The starting design is a nanobody, modelled with its CDR2 against a helical stretch of the target, a DUF7793 domain-containing protein from a Flavobacteriales bacterium. Its framework lies along the target's N-terminus, while CDR1 and CDR3 reach the strands nearby.

Target sequence: MSFQPRSIATRIATITLVRPGFLEQRYHPGERIDLPGFAENKRARLELTQGMPCVMLSIIPRDMDFDMEVTAVDHFGPERGQDTLRALAVVVHDSMAEMVTKLFFTYFPTVFRTQVFNQETEARRWLEQQLAEMRQEAGELGP

Starting nanobody: EVQLVESGGGLVQAGGSLRLSCVASGITISNHYLAWYRQPPGNERDWVATIFDDITDYADSVKGRFTVSRDNAKNTLYLQMNSLEPEDTATYYCWDSNEQIWGQGTLVTVSS

In silico complex, binder last:
């Protein structure tokens, strides 16, 4: 099956479909993470995946600025059946990002698996396991 | 200027082996997400293999035959290709996700 990586840049992040079923969301240093940025990121994710199930690695660099209103709204809530995210790993590089991220998912639990990491290698290892499980589930449900 | 340059392609008979290299300059790739893609003649580019740190993954069509690796001291990504088949004939490209850049490609031709 042919595949090329595709990217969409939003104000706050670059989102890339780096291989079948695997998204990377890399936040831009110096931007403020806020509700409009999350909405733009969600639209980009939906465009890139086109209904294909995926896992996502989200990388928040050190010293990002957060609009705390991001913790007040469920950004992953149901949307017309088009969001097919199955697992999310968030890599954080300071204690503020870690606290904001963990607080959000404590308040808005998702139907997909979510985990916060301090190291990209561990996040990627976890996501590889999630992707493998997703592929096994698809094979078990096949004809 | 940031560049990826592939080498090591050529003509090889089925069952043979080749090792491709991708040398990076202008960046250090040790903590980057790197991949090999290939474009068969007349077809679209296909994903082959991915490496980050010691974590690797492969397309089903090459699993068990190809091995991706890197040498951080030489700033180089490798693809060891064994048990080559005519269907492996393609231009092979390396890709760096962090930089969003491609190499120019190296042609591999596998004859029967």
């Amino acid at each position: 099956m042919s595949f090329q990586p595709r990217s969409i840049a939003t104000r706050i992040a670059t989102i890339t479909l780096v291989r079948p079923g695997f998204l990377e969301q890399r936040y831009h240093p110096g931007e403020r993470i806020d509700l409009p940025g999350f909405a733009e990121n969600k639209r980009a994710r939906l465009e890139l995946t086109q209904g294909m199930p995926c896992v996502m690695l989200s990388i928040i660099p050190r010293d990002m600025d957060f609009d705390m209103e991001v913790t007040a709204v469920d950004h992953f809530g149901p949307e017309r059946g088009q969001d097919t995210l199955r697992a999310l790993a968030v890599v954080v590089h300071d204690s503020m990002a870690e606290m904001v991220t963990k607080l959000f998912f404590t308040y808005f639990p998702t139907v997909f698996r979510t985990q916060v990491f301090n190291q990209e290698t561990e996040a990627r290892r976890w996501l590889e396991q999630q992707l493998a499980e997703m592929r096994q589930e698809a094979g078990e449900l096949g004809p | 200027e940031v560049q990826l340059v592939e080498s090591g392609g050529g003509l090889v008979q089925a069952g043979g082996s080749l090792r491709l290299s991708c040398v990076a300059s202008g960046i250090t790739i040790s903590n980057h997400y790197l991949a090999w893609y290939r474009q068969p003649p007349g077809n679209e580019r296909d994903w082959v293999a991915t490496i980050f740190d010691d974590i690797t993954d492969y397309a089903d069509s090459v699993k068990g035959r190809f091995t991706v690796s890197r040498d951080n001291a030489k700033n180089t990504l490798y693809l060891q290709m064994n048990s080559l088949e005519p269907e492996d004939t393609a231009t092979y490209y390396c890709w760096d996700s962090n930089e969003q850049i491609w190499g120019q490609g190296t042609l591999v031709t596998v004859s029967s």

Residues are numbered sequentially along each chain, not by an antibody scheme. Every structure and every effect on binding here comes from computation, not experiment. Each step makes one replacement in the incumbent, the best design so far.

## Step 1: F52L

Q: The binder's Phe52, in CDR2, rests against the target's Glu120, Thr121 and Arg124. What happens when it becomes leucine?

A: F52L underperforms badly in silico, and the model cannot place the variant reliably. Leucine is hydrophobic too, but this arrangement may depend on the ring's broad, flat surface.

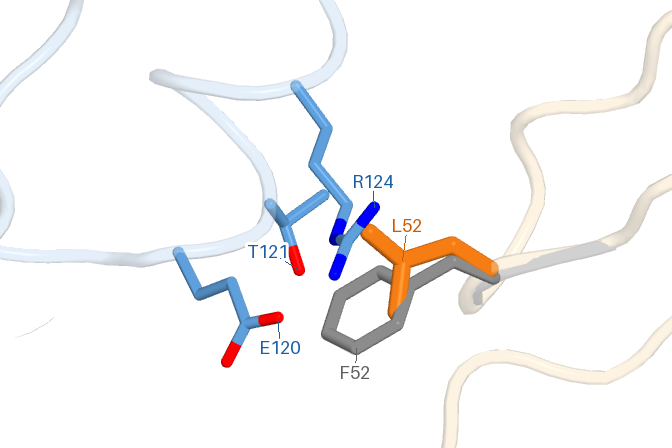
F52L is overlaid on the earlier pose near Glu120, Thr121 and Arg124, with the old side chain gray, the new one orange and target residues blue. The close-ups each come from a single predicted structure, whose polar contacts are dashed; the text counts only contacts that most of the models share.

## Step 2: T50E

Q: Thr50, also in the binder's CDR2, only grazes the target's Arg19. How does glutamate fare there?

A: It is computed to be highly unfavorable, with no dependable pose. An acid near arginine sounds attractive, but the binder's Asp57 already pairs with Arg19, and a second, longer acid may crowd the site.

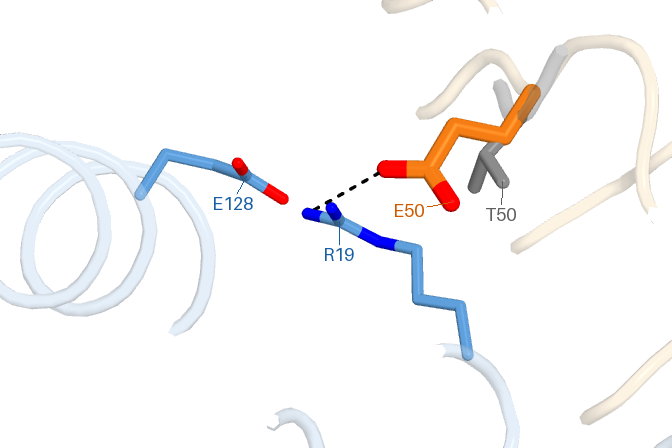
T50E is shown with the target's Arg19 and Glu128.

## Step 3: I55D

Q: The binder's Ile55, in CDR2, packs against the target's Thr121, Arg124, Arg125 and Glu128. Does aspartate suit this mixed patch?

A: I55D underperforms by a wide margin in silico, and its placement is uncertain. The likely costs are lost nonpolar contact with the stems of those side chains and a negative charge near Glu128.

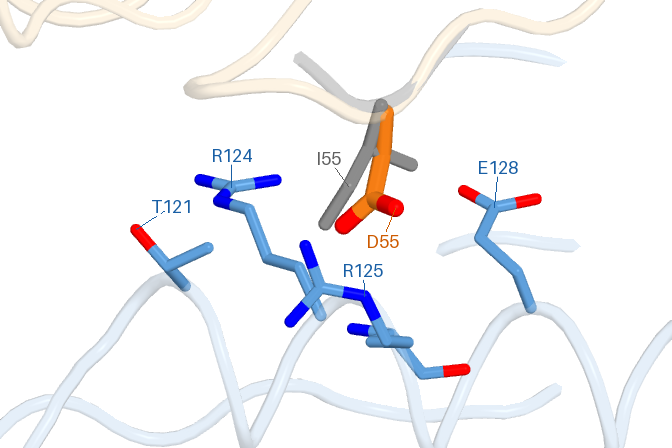
I55D is overlaid on the earlier pose beside the target's Thr121, Arg124, Arg125 and Glu128.

## Step 4: F52T

Q: What if threonine takes over from the binder's Phe52 against the target's Glu120, Thr121 and Arg124?

A: The replacement is computed to be strongly unfavorable, and no convincing complex emerges. Threonine is probably too short to cover the helix as the ring does.

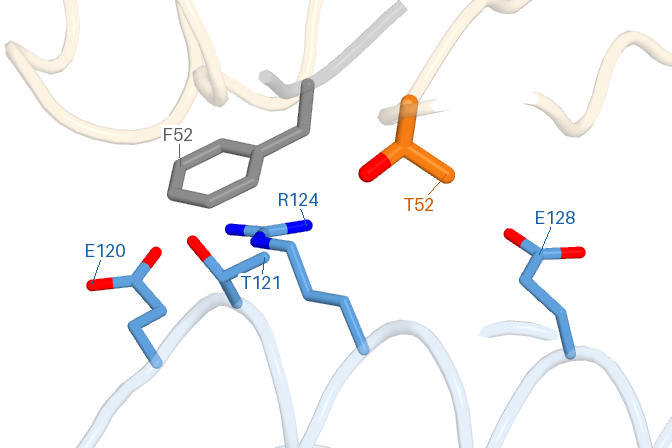
F52T appears with the target's Glu120, Thr121, Arg124 and Glu128.

## Step 5: I55P

Q: Can proline stand in for the binder's Ile55, which lies across the target's helix from Thr121 to Glu128?

A: In silico, I55P falls far short of the incumbent and has no trustworthy pose. Proline adds no charge, but it offers less reach and restricts the backbone, which may distort CDR2.

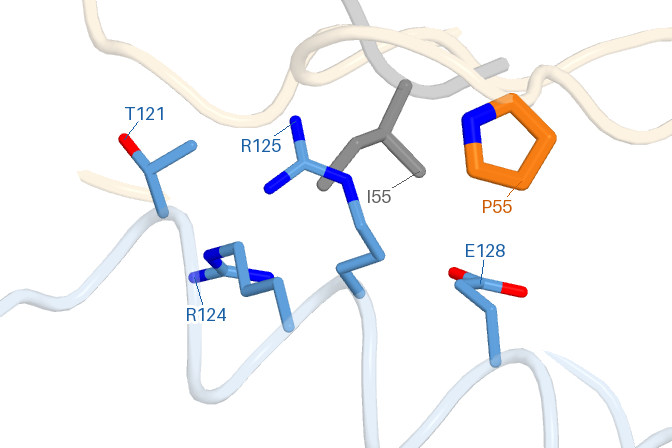
I55P appears with the target's Thr121, Arg124, Arg125 and Glu128.

## Step 6: F52N

Q: The target's Glu120, Thr121 and Arg124, which the binder's Phe52 touches, are all polar. How does asparagine do opposite them?

A: It underperforms severely in silico, leaving the docking unresolved. Polar residues have carbon-rich parts to pack against, and a small amide presumably covers them poorly.

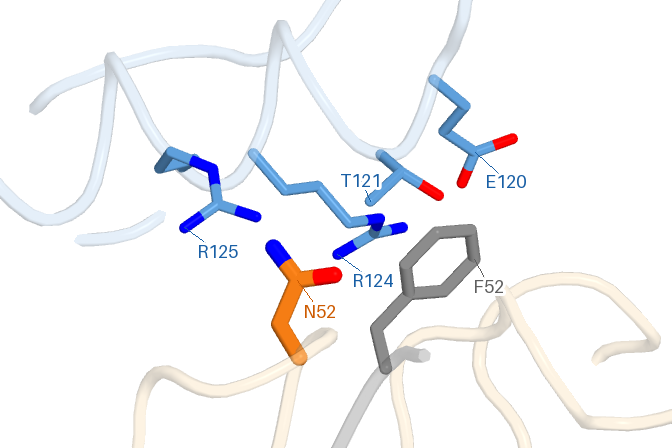
F52N is drawn with the target's Glu120, Thr121, Arg124 and Arg125.

## Step 7: Q100N

Q: In CDR3, the binder's Gln100 hydrogen bonds to the target's Ser7 and Thr16. What does shortening it to asparagine do?

A: Q100N is computed to be unfavorable. Asn100 makes no lasting contact with the target, and the binder's Asp46 loses its hydrogen bond to the backbone of the target's Phe3. With one methylene fewer, the amide seems unable to reach its partners.

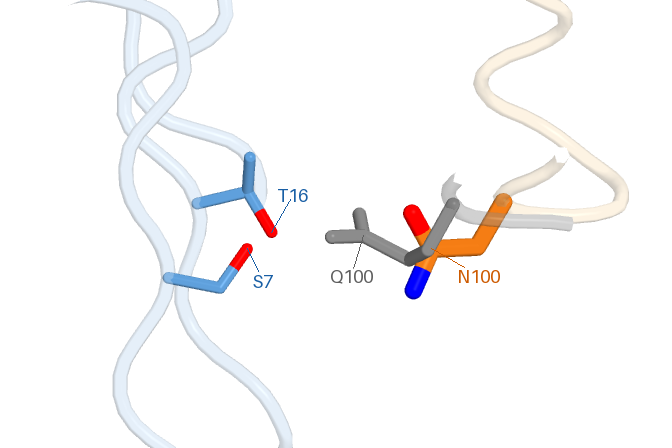
Q100N is drawn with the target's Ser7 and Thr16.

## Step 8: Y33F

Q: The binder's Tyr33, in CDR1, packs against the target's Val18 and Arg124 and hydrogen bonds to Arg19. What follows from removing its hydroxyl with Y33F?

A: The variant underperforms heavily in silico and cannot be positioned with confidence. Since the ring remains, the missing hydrogen-bonding group is the likely cause.

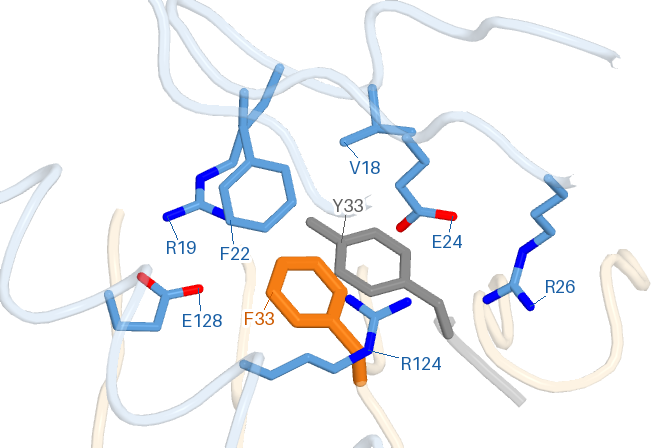
Y33F is shown among target residues including Val18, Arg19, Glu24 and Arg124.

## Step 9: Y33L

Q: How does leucine compare with the binder's Tyr33, which contacts the target's Val18, Arg19 and Arg124?

A: Y33L is computed to be very unfavorable, with no reliable binding mode. Like phenylalanine, leucine has no side-chain hydrogen bond to offer these largely charged surroundings, which may explain both results.

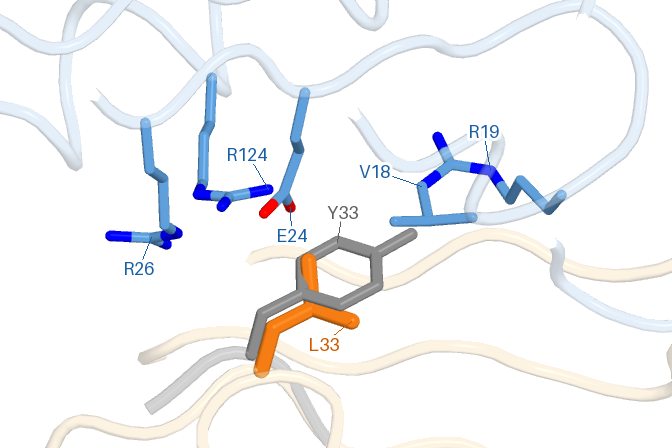
Y33L is shown with the target's Val18, Arg19, Glu24, Arg26 and Arg124.

## Step 10: D57N

Q: The binder's Asp57, in CDR2, packs and forms a salt bridge with the target's Arg19, but also sits near the like-charged Glu128. What is the net effect of neutral asparagine?

A: D57N greatly underperforms in silico, and the model finds no firm pose. The salt bridge appears to be worth more than any relief from repulsion.

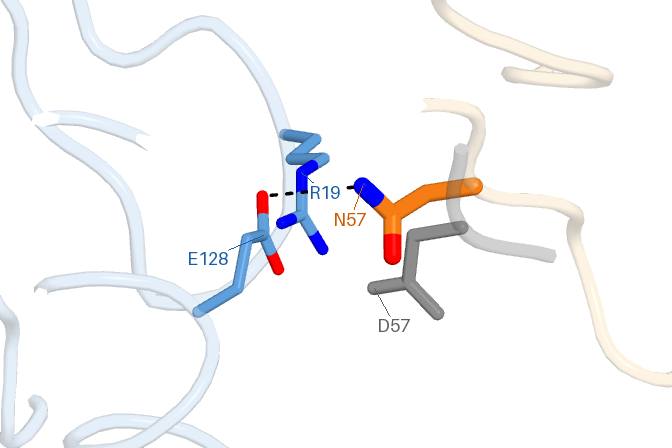
D57N is pictured with the target's Arg19 and Glu128.

## Step 11: Y33Q

Q: What does glutamine do in place of the binder's Tyr33, with its packing on the target's Val18 and Arg124 and its hydrogen bond to Arg19?

A: Y33Q outperforms the starting design in silico and becomes the incumbent. Gln33 hydrogen bonds to the target's Glu24 and Arg124 and still packs against Arg124, though the Val18 and Arg19 contacts go. An amide can donate to an acid and accept from an arginine at once. Together with steps 8 and 9, this suggests that hydrogen bonding matters more here than a ring.

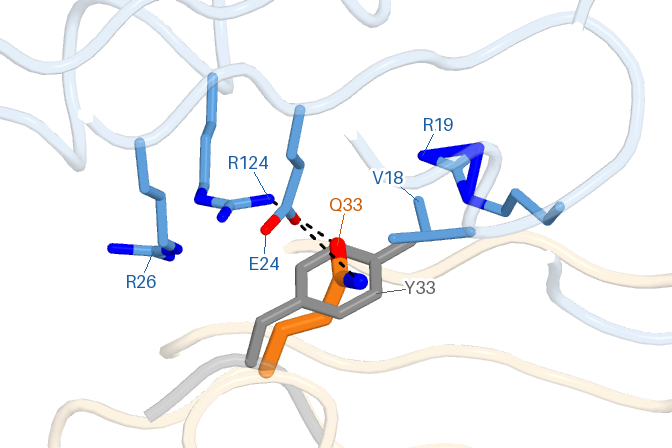
Y33Q is pictured with the target's Val18, Arg19, Glu24, Arg26 and Arg124.

## Step 12: W95Y

Q: At the base of CDR3, the binder's Trp95 lies against the target's Pro5, Thr16 and Val18. Can tyrosine fill that role?

A: W95Y is computed to be deeply unfavorable, and the complex is no longer well defined. A single ring probably cannot span this mostly nonpolar patch as tryptophan's double ring does.

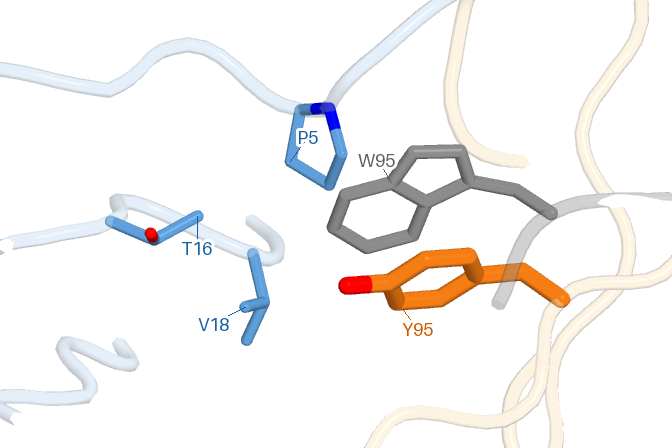
W95Y is displayed with the target's Pro5, Thr16 and Val18.

## Step 13: F52L

Q: The binder's Phe52 still contacts the target's Glu120, Thr121 and Arg124. How does leucine fare there in the incumbent, which carries Gln33?

A: F52L now outperforms by a large margin in silico and is carried forward. The pose shifts, and Leu52 packs against the target's Arg124 and Arg125. The binder's Asp53 gains a salt bridge to Arg125, its Asn31 backbone hydrogen bonds to Thr121, and its Gln33 trades the target's Glu24 for Glu128. The binder's Tyr37 gives up its contacts with the target's Phe3 and Val18.

Only position 33 separates this from step 1, so the effect of leucine depends on that residue. Plausibly, with both aromatic rings gone, the binder can settle into a different fit along the helix.

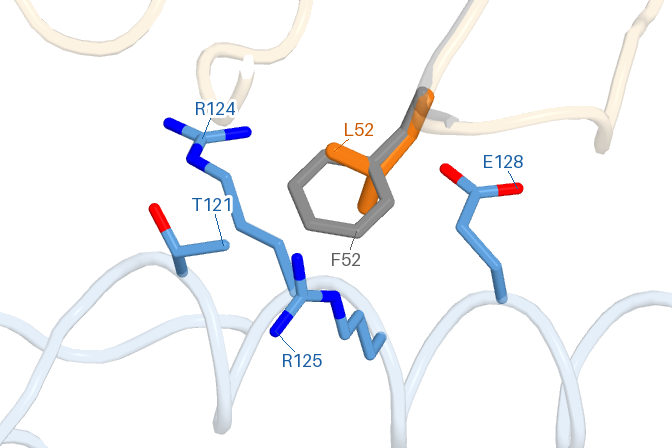
F52L is shown with the old binder overlaid on the new pose, beside the target's Thr121, Arg124, Arg125 and Glu128.

## Step 14: N98R

Q: In the current pose, the binder's Asn98, in CDR3, packs against the target's Glu120 and hydrogen bonds to Thr121. What does arginine bring?

A: N98R is computed to be sharply unfavorable. Arg98 only brushes Glu120, forming no salt bridge, and the Thr121 bond disappears. The binder's Gln100 also loses a hydrogen bond to the target's Arg26, although its Tyr37 regains one to the target's Val18 backbone. Arginine may be too long for the site, and its charge may be unwelcome near the target's Arg124.

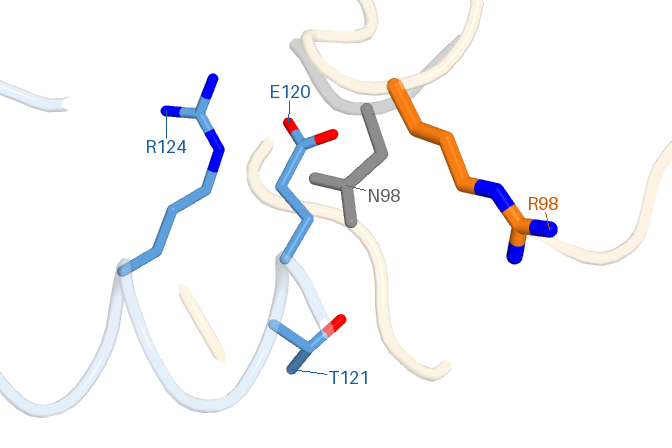
N98R is displayed with the target's Glu120, Thr121 and Arg124.

## Step 15: L52Y

Q: The binder's Leu52 sits against the target's Arg124 and Arg125. What happens with tyrosine in its place?

A: In silico, L52Y underperforms the incumbent by far. The pose moves, and Tyr52 packs on the target's Glu120, Thr121 and Arg124, as phenylalanine did. The binder's Gln33 switches from the target's Glu128 back to Glu24, and its Tyr37 recovers the Phe3 and Val18 contacts. Backbone hydrogen bonds from the binder's Asn31 and Trp47 to the target's Thr121 and Phe3 are lost. A ring here seems to steer the binder toward the earlier, less favored arrangement.

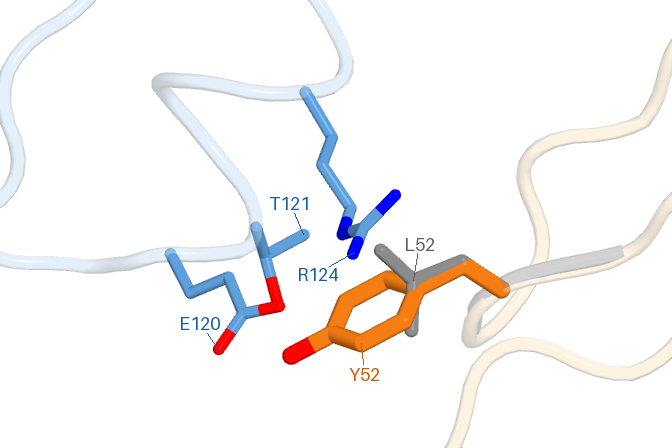
L52Y is shown with the old binder overlaid on the new pose, beside the target's Glu120, Thr121 and Arg124.

## Step 16: N98T

Q: Threonine is small and polar, like the binder's Asn98. How does it handle that residue's contacts with the target's Glu120 and Thr121?

A: N98T is computed to be unfavorable. Thr98 makes only glancing contact with the target's Glu120 and Arg124, and no hydrogen bond to Thr121. Asparagine's amide seems to have a reach and geometry that neither threonine nor arginine matches.

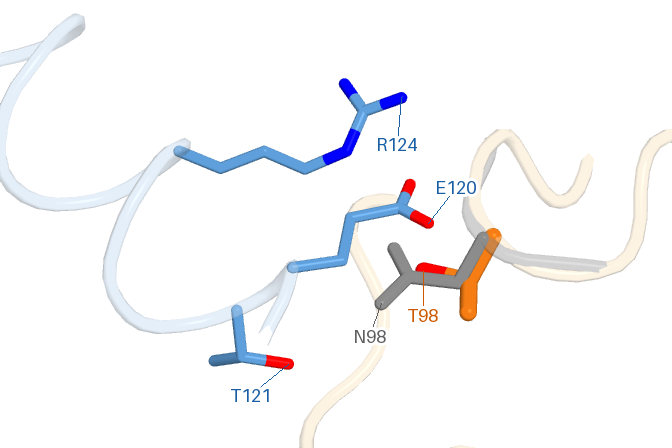
N98T appears with the target's Glu120, Thr121 and Arg124.

## Step 17: D57Q

Q: The binder's Asp57 now forms salt bridges with both Arg19 and Arg135 of the target. How does the longer, neutral glutamine compare?

A: It underperforms drastically in silico, with no credible pose. Glutamine can hydrogen bond but cannot balance two positive charges, which probably accounts for the drop.

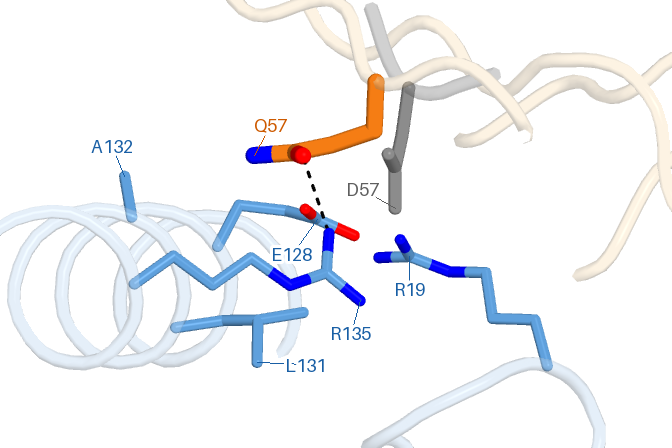
D57Q is drawn among target residues including Arg19, Glu128 and Arg135.

## Step 18: D57A

Q: What if the binder's Asp57, the partner of the target's Arg19 and Arg135, is trimmed to alanine?

A: D57A is computed to be markedly unfavorable, and its position on the target is uncertain. Three neutral residues of different sizes all do far worse than aspartate, which points to charge as the important feature.

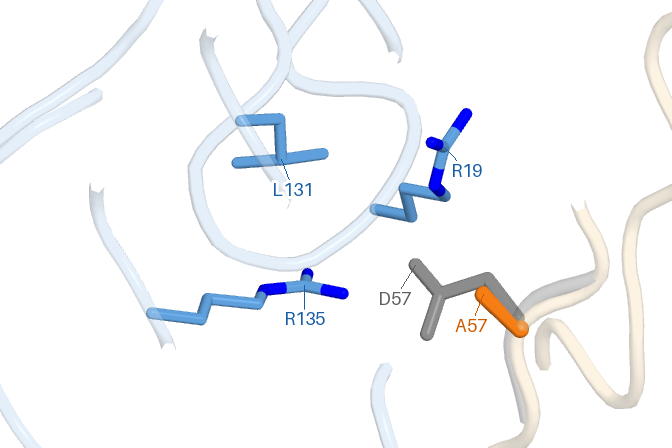
D57A is overlaid on the earlier pose near the target's Arg19, Leu131 and Arg135.

## What the target wants

The best design overall comes from step 13 and carries Y33Q and F52L. It far outperforms the starting nanobody in silico, and its interface is predicted with confidence.

Final nanobody: EVQLVESGGGLVQAGGSLRLSCVASGITISNHQLAWYRQPPGNERDWVATILDDITDYADSVKGRFTVSRDNAKNTLYLQMNSLEPEDTATYYCWDSNEQIWGQGTLVTVSS

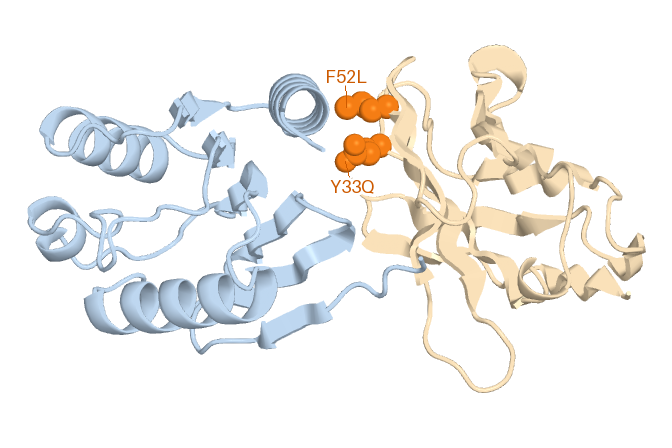
The whole final complex has the target in pale blue and the binder in pale orange, with the side chains that differ from the start as orange spheres.

The predictions favor a binder that meets the target's charged helix with well-matched polar groups and compact hydrophobic ones. Binder positions 33 and 52 work as a pair: glutamine at 33 hydrogen bonds to the target's Arg124 and Glu128, and in its company leucine at 52, packed on Arg124 and Arg125, does much better than an aromatic ring. The binder's Asp57 supplies negative charge to the target's Arg19 and Arg135, and its Asp53, never varied, pairs with Arg125.

In CDR3, the predictions favor asparagine at 98, against the target's Glu120 and Thr121. They also support keeping the binder's Gln100, Trp95, Ile55 and Thr50, though alternatives to these were tried only before the pose shifted. The untested framework, notably Trp47, holds the target's N-terminal region.

The computed results argue against a neutral residue at binder position 57, a purely hydrophobic one at 33, a small polar one at 52, an added acid at 50 or 55, and proline at 55. They also warn against judging position 52 alone, since the same leucine is strongly disfavored alongside Tyr33 and strongly favored alongside Gln33.